Nanobody mutations at the surface of ribosome-binding factor A

The target is ribosome-binding factor A from Methanomethylovorans, or possibly one domain of it. The site spans a helix face, a neighbouring strand and the loops around them.

Target sequence: MSTLSPLYDEKLQQIKAILLETFAGEDVRIIRIDLDKRGYSHNSTEIAIGILSRSQGDRKKLIDSMEKIGKINFPYTMDLIDLSRVSESLRAQLLEDGEVWKDWK

Starting nanobody: EVQLLESGGGEVQPGGSLRLSCAASGFTFSDFAMSWYRQAPGKQREWVSVIFGDGWTFYAESVKGRFTISRDNAKNTLYLQMSSLRAEDTAVYYCAKHNNPDTVMGVYWGQGTLVTVKP

Structure prediction before any mutation:
Amino acid sequence: MSTLSPLYDEKLQQIKAILLETFAGEDVRIIRIDLDKRGYSHNSTEIAIGILSRSQGDRKKLIDSMEKIGKINFPYTMDLIDLSRVSESLRAQLLEDGEVWKDWK
Amino acid sequence: EVQLLESGGGEVQPGGSLRLSCAASGFTFSDFAMSWYRQAPGKQREWVSVIFGDGWTFYAESVKGRFTISRDNAKNTLYLQMSSLRAEDTAVYYCAKHNNPDTVMGVYWGQGTLVTVKP
Repeated sequence: MSTLSPLYDEKLQQIKAILLETFAGEDVRIIRIDLDKRGYSHNSTEIAIGILSRSQGDRKKLIDSMEKIGKINFPYTMDLIDLSRVSESLRAQLLEDGEVWKDWK
Repeated sequence: EVQLLESGGGEVQPGGSLRLSCAASGFTFSDFAMSWYRQAPGKQREWVSVIFGDGWTFYAESVKGRFTISRDNAKNTLYLQMSSLRAEDTAVYYCAKHNNPDTVMGVYWGQGTLVTVKP
């Protein structure tokens, strides 16, 4: 594995800040998905973030997040995934050893 | 393998209308969210609209009320009906398949179709 660049870390923190703000006050988990641990991989994906709600996820907030993140100028590809609407099997795989950015209240 | 073939682009006068189509193959079309994106000359690619497998739709603020996304699951075809077109709508429009049914990023792209709104 190559050394992580300062630019990668900087942009990852910008993404995290946007998500924490957008979902502030919501009872959701936000997880950075561990690309090394699971076969979840679109060949070009370099950052994967999942949002998990206790009920049906809020698609409006996901779209709002996508629009804000899309304004960040960075050279990485990413997935933003509604873990509330994926299969139980895929959810379990993506949550394994993921980095928790926001946990349940 | 996933294939997305856009069509329907062209030149149009301001205030005019166009309907874009995207023929999809290589996946179970009805299971996945589908989107339109666009890229104007010298700008980053931007999201335009999304339609989920269950029919829910969302639009970028700049196109609300003027564009309508739709899908025909029997024909494996995604549509974008554009009306009240403006010069700022000039762009290459891309059909996009999401990686997972409810992923809002992480997409497969078509080659795009050019829409030019003449002054």

All structures and binding effects here are computed rather than measured, so they may be mistaken.

The target helix presents positively charged R59 and K60 beside hydrophobic L62, I63, M66 and I69, and the strand runs from M78 to D82. The nanobody's CDR2 and framework cover the helix, while its CDR3 pairs with the strand. Each mutant is made from, and compared with, the working design: the best nanobody so far, initially the starting one.

1. Nanobody V104 and M105 nestle among hydrophobic target residues, including M66 and L80, and V104 forms a backbone hydrogen bond with L80. How is binding affected by V104→P + M105→D? Prediction: Negatively. No reliable pose emerges. Proline lacks the amide hydrogen used in strand pairing, and aspartate brings charge to a greasy surface, so either mutation could be responsible.

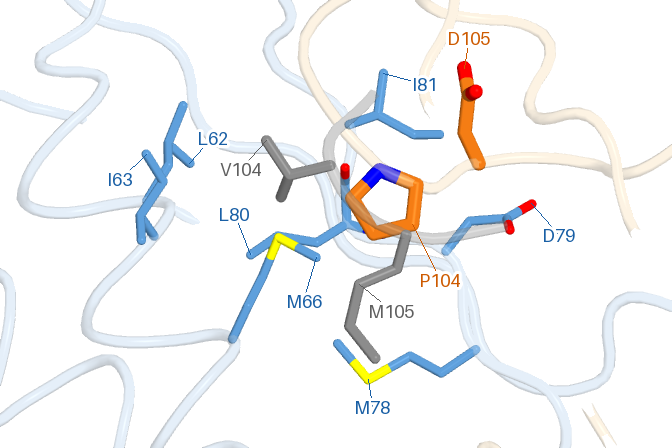
V104→P + M105→D near target M66, M78 and L80, with old side chains gray, new ones orange and target residues blue. Throughout, dashed lines are the polar contacts of just the one model drawn; the description keeps to bonds found in a majority of the models.

2. Nanobody D54 forms a salt bridge with target R59. At a best estimate, does D54→Y strengthen, weaken or preserve binding? Prediction: Weakens, by this estimate. The mutant cannot be placed with confidence, probably because a bulky, neutral ring cannot replace the charge that paired with the arginine.

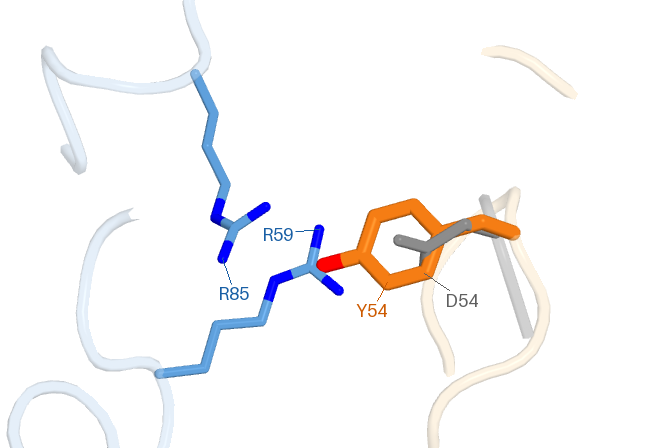
D54→Y beside target R59 and R85, with the mutant laid onto the earlier design's pose.

3. Nanobody N99 rests against target H42 and hydrogen-bonds to D79. Hypothetically, would N99→L make binding worse or better? Prediction: Worse. The binding geometry becomes uncertain. Leucine is similar in size but its side chain cannot hydrogen-bond, which suggests that the polar amide matters here.

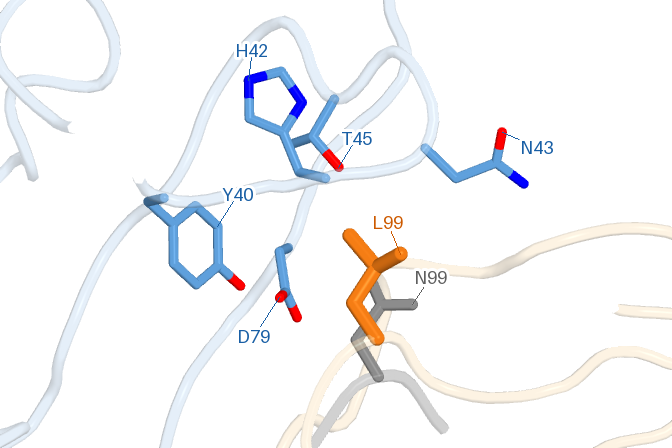
N99→L near target Y40, H42 and D79.

4. Nanobody N99 meets target H42 and D79, while M105 lies against target M66, I69, M78 and L80. How does N99→F + M105→G affect binding? Prediction: Negatively. There is no dependable model of the complex. Losing the amide could hurt, as could emptying the space that methionine fills, and this pair does not separate the effects.

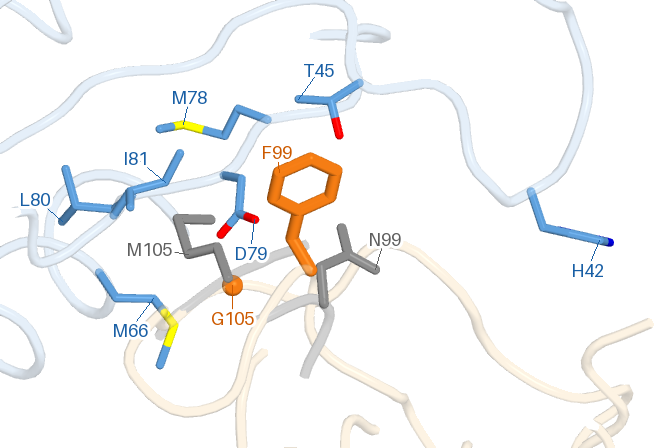
N99→F + M105→G with target H42, M66, M78, D79 and L80.

5. Nanobody F58 covers target R59, K60 and I63, and D102 forms a salt bridge with target R59 and touches R85. Is F58→L + D102→T expected to strengthen, weaken or preserve binding? Prediction: Weaken it. Both side chains are replaced at once and no trustworthy pose results, so the contacts do not reveal the cause.

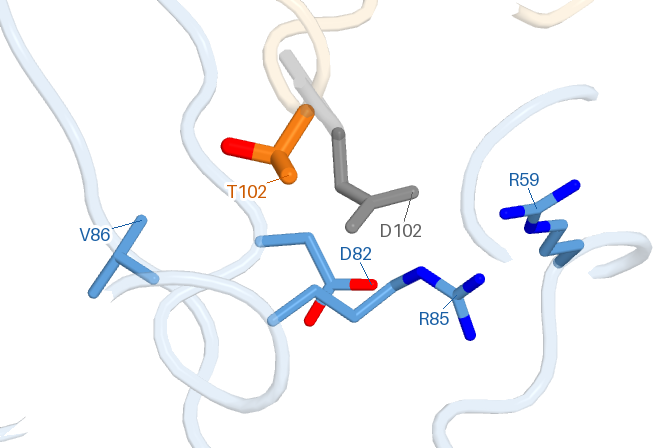
D102→T near target R59, D82 and R85.

6. Nanobody F52 leans on target R59, and the backbone of G106 hydrogen-bonds to target M78 and D79. Would F52→I + G106→L make a worse binder or a better one? Prediction: Worse. The mutant finds no convincing placement. It may miss the flat ring against arginine, or leucine may be a poor neighbour for the acidic target D79.

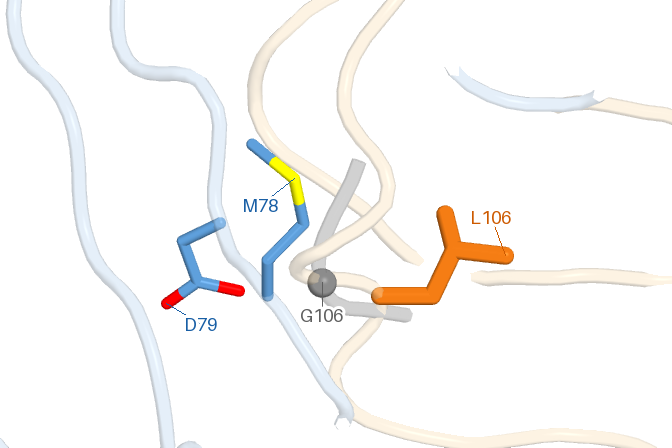
G106→L beside target M78 and D79, with the mutant laid onto the earlier design's pose.

7. Nanobody T103 only grazes target L80 and I81, and G106 holds target M78 and D79 through its backbone alone. How is binding affected by T103→S + G106→H? Prediction: Positively. S103 hydrogen-bonds to target D79 and sits against I81. H106 keeps the backbone bond to target D79, hydrogen-bonds to S44 and T45, and touches T77. Polar side chains seem to suit this polar patch, although neither mutation can be credited alone. Both enter the working design.

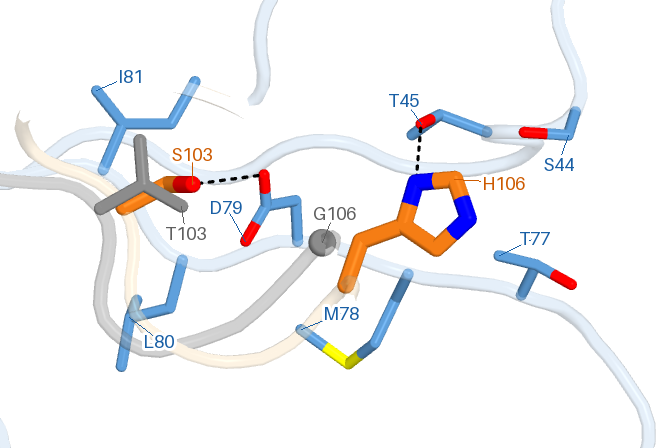
T103→S + G106→H among target S44, T45, T77, D79 and I81.

8. Nanobody N100 makes only glancing contact with target D79. What is the best estimate for N100→L: is binding strengthened, weakened or preserved? Prediction: Greatly strengthened, by this estimate. Leucine reaches target L35 and I81, and covering these hydrophobic side chains probably explains the gain. Elsewhere, nanobody Q44 regains a hydrogen bond to target N73, and Y108 settles back against target H42. The mutation is carried forward.

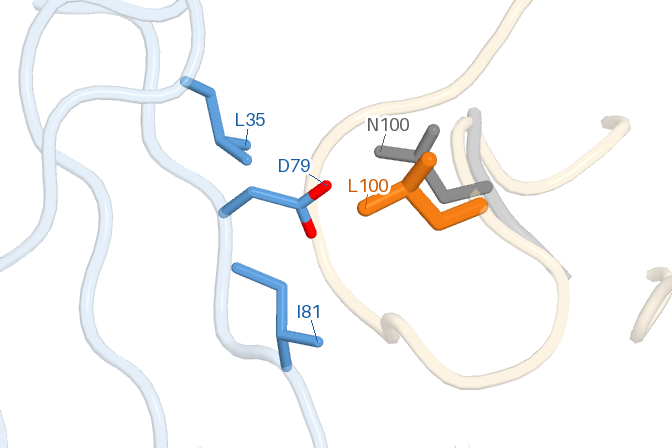
N100→L with target L35, D79 and I81.

9. Nanobody F58 spans target R59, K60 and I63, while D102 pairs with target R59, touches R85 and bonds to the backbone of D82. Hypothetically, would F58→D + D102→Y make binding worse or better? Prediction: Neither better nor worse. D58 forms a salt bridge with target K60, and Y102 keeps the backbone bond while lying against target R85 and V86. Nanobody W56 also comes to rest on the helix. These gains plausibly offset the lost contacts, and the working design is unchanged.

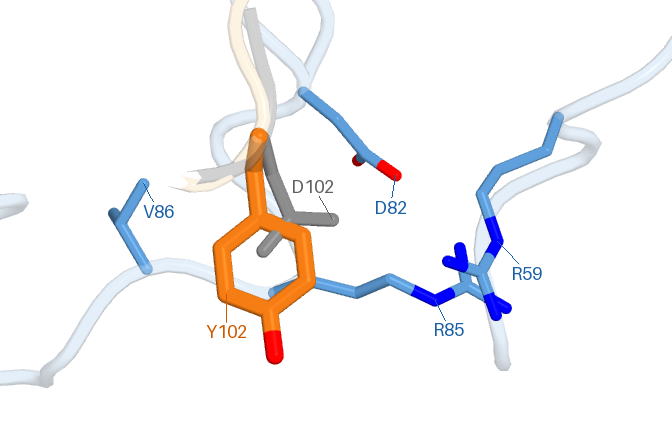
D102→Y beside target R59, D82, R85 and V86.

10. Nanobody F52 now contacts both R59 and I63 on the target helix. How does F52→P affect binding? Prediction: Very negatively. No credible pose remains. Proline removes the aromatic surface and constrains the backbone, which may also distort CDR2.

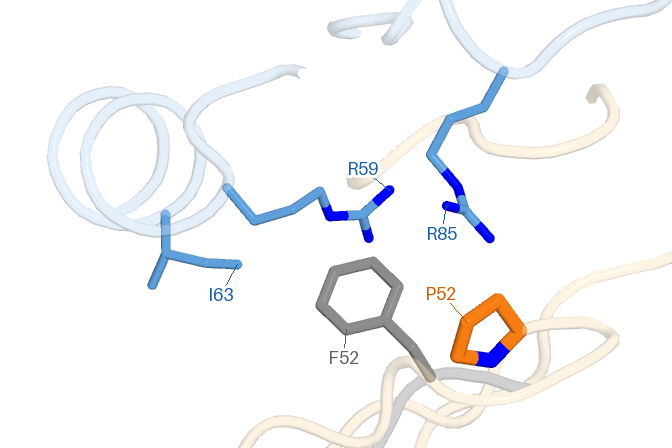
F52→P near target R59, I63 and R85.

11. The ring of nanobody F58 lies across target R59, K60 and I63. At a best estimate, does F58→M strengthen, weaken or preserve binding? Prediction: Preserves it, by this estimate. Methionine still touches target K60 and I63, and nanobody W56 picks up target R59. A flexible hydrophobic chain apparently substitutes for the ring here, but the working design keeps F58.

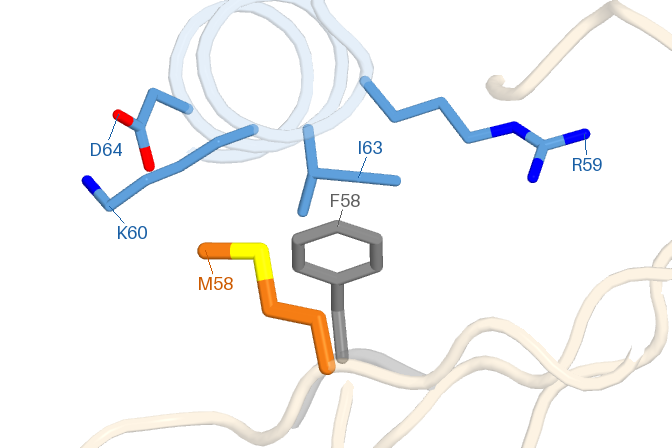
F58→M with target R59, K60 and I63.

12. Nanobody F52 presses against target R59 and I63. Would the larger ring of F52→W make binding worse or better? Prediction: Neither. Tryptophan meets the same residues, consistent with a preference for an aromatic face. Other contacts are traded: nanobody W56 gains contact with target R59, for example, while nanobody D102 loses its salt bridge to it. The mutation is not kept.

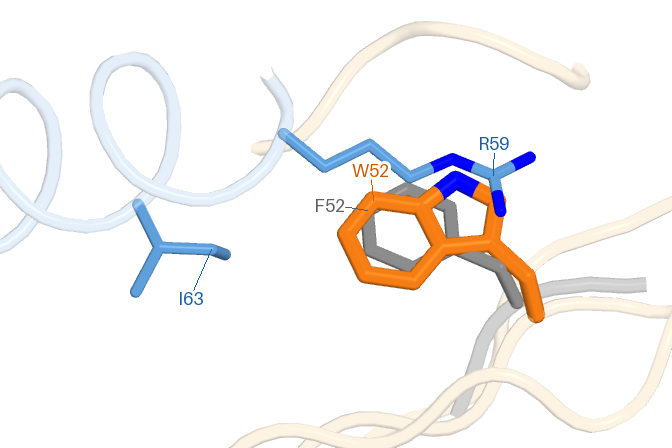
F52→W against target R59 and I63.

13. Nanobody F52 sits on target R59 and I63, and Y108 on target H42. How is binding affected by F52→P + Y108→F? Prediction: Very negatively. The complex cannot be modelled with confidence. Proline alone does similar damage in mutant 10, so it is the likely cause, and the effect of removing the tyrosine hydroxyl stays unknown.

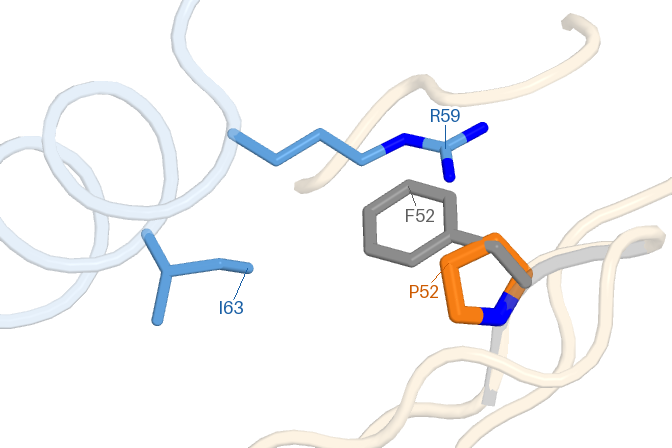
F52→P beside target R59 and I63, with the mutant laid onto the earlier design's pose.

14. Nanobody M105 fits among target M66, I69, M78 and L80, and Y108 touches target H42. Is M105→Y + Y108→H expected to strengthen, weaken or preserve binding? Prediction: Weaken it. Y105 reaches target G70 but loses L80, H108 has no lasting contact, and nanobody V104 leaves target M66. A rigid ring may fit between helix and strand less well than methionine, though the loss at target H42 could also contribute.

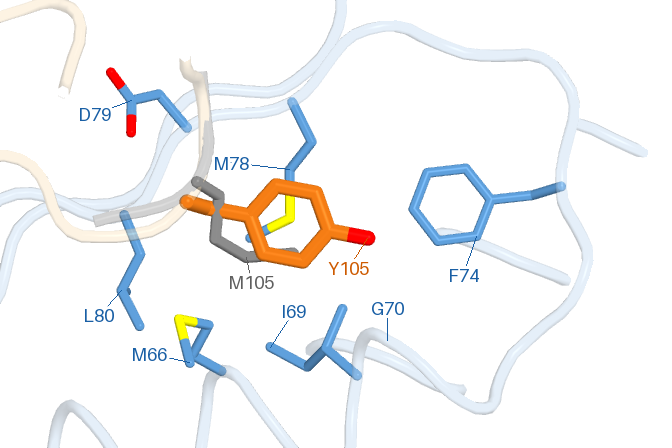
M105→Y among target M66, I69, G70, M78 and L80.

15. Nanobody V50 touches target I63, while W56 only brushes target R59. Hypothetically, would V50→I + W56→D make binding worse or better? Prediction: Better. I50 stays on target I63, and D56 forms a salt bridge with target R59. In CDR3, L100 gains contact with target Y40, and H106 with target H42. Added charge pairing, a snugger hydrophobic fit or both may account for the gain. The working design takes both mutations.

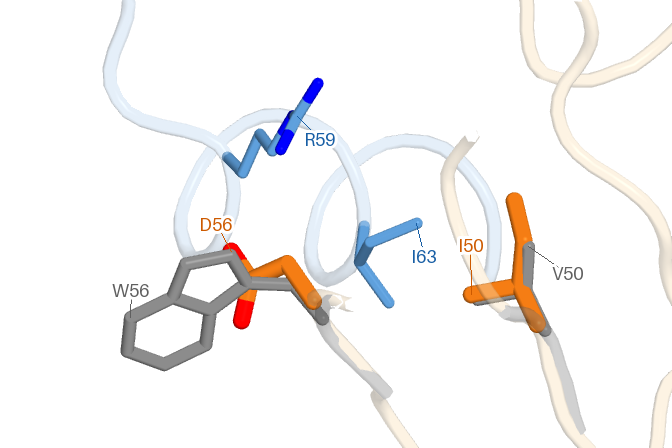
V50→I + W56→D with target R59 and I63.

16. Nanobody N99 now hydrogen-bonds to the backbone of target Y40, and V104 sits among target L62, M66 and L80 while pairing with the L80 backbone. How does N99→G + V104→S affect binding? Prediction: Very negatively. The nanobody shifts on the target. G99 makes no stable contact, S104 hydrogen-bonds to target D79 in place of nanobody S103, and D102 loses target D82 and R85. Removing the hydrophobic valine may unseat CDR3, but the missing amide could share the blame.

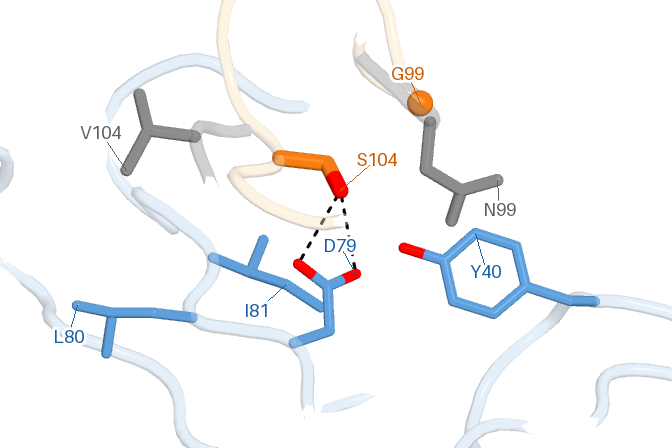
N99→G + V104→S near target Y40, D79 and L80, with the old nanobody laid onto the new pose.

The best design overall is mutant 15, which carries V50→I + W56→D + N100→L + T103→S + G106→H. It is predicted to bind far better than the starting nanobody, and its interface is modelled with confidence.

Final nanobody: EVQLLESGGGEVQPGGSLRLSCAASGFTFSDFAMSWYRQAPGKQREWVSIIFGDGDTFYAESVKGRFTISRDNAKNTLYLQMSSLRAEDTAVYYCAKHNLPDSVMHVYWGQGTLVTVKP

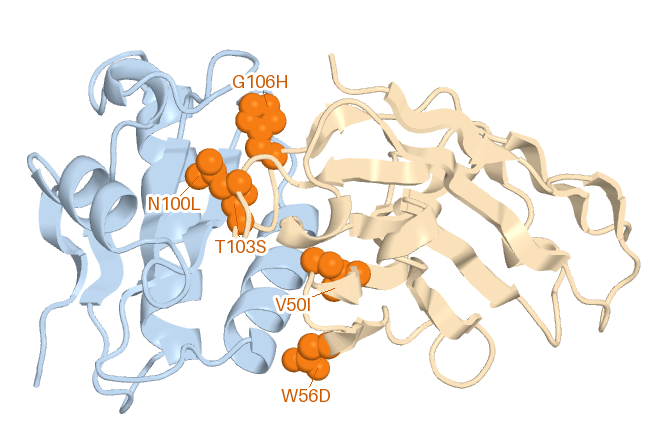
The whole final complex, with the target pale blue, the nanobody pale orange and the side chains that differ from the start as orange spheres.

Against this target, the predictions favor a CDR3 that pairs its backbone with the target strand from M78 to D82 and matches the chemistry on either side. Hydrophobic V104 and M105 of the nanobody fill the space between strand and helix. Leucine at 100, the clearest single gain, covers target L35 and, in the final design, Y40. Hydrogen-bonding side chains suit nanobody positions 99, 103 and 106, which face target D79 and the loop from Y40 to T45.

On the helix, the predictions favor an aromatic ring at nanobody position 52, hydrophobic W47 and I50 against target I63, and aspartates at 54 and 56 beside target R59. Nanobody positions 58 and 102 allow some exchange, though leucine and threonine together fare worse there. The predictions argue against proline at 52, tyrosine at 54 and a hydrophobic replacement at 99. On the evidence of paired mutations only, they also discourage proline or serine at 104, and aspartate, glycine or tyrosine at 105.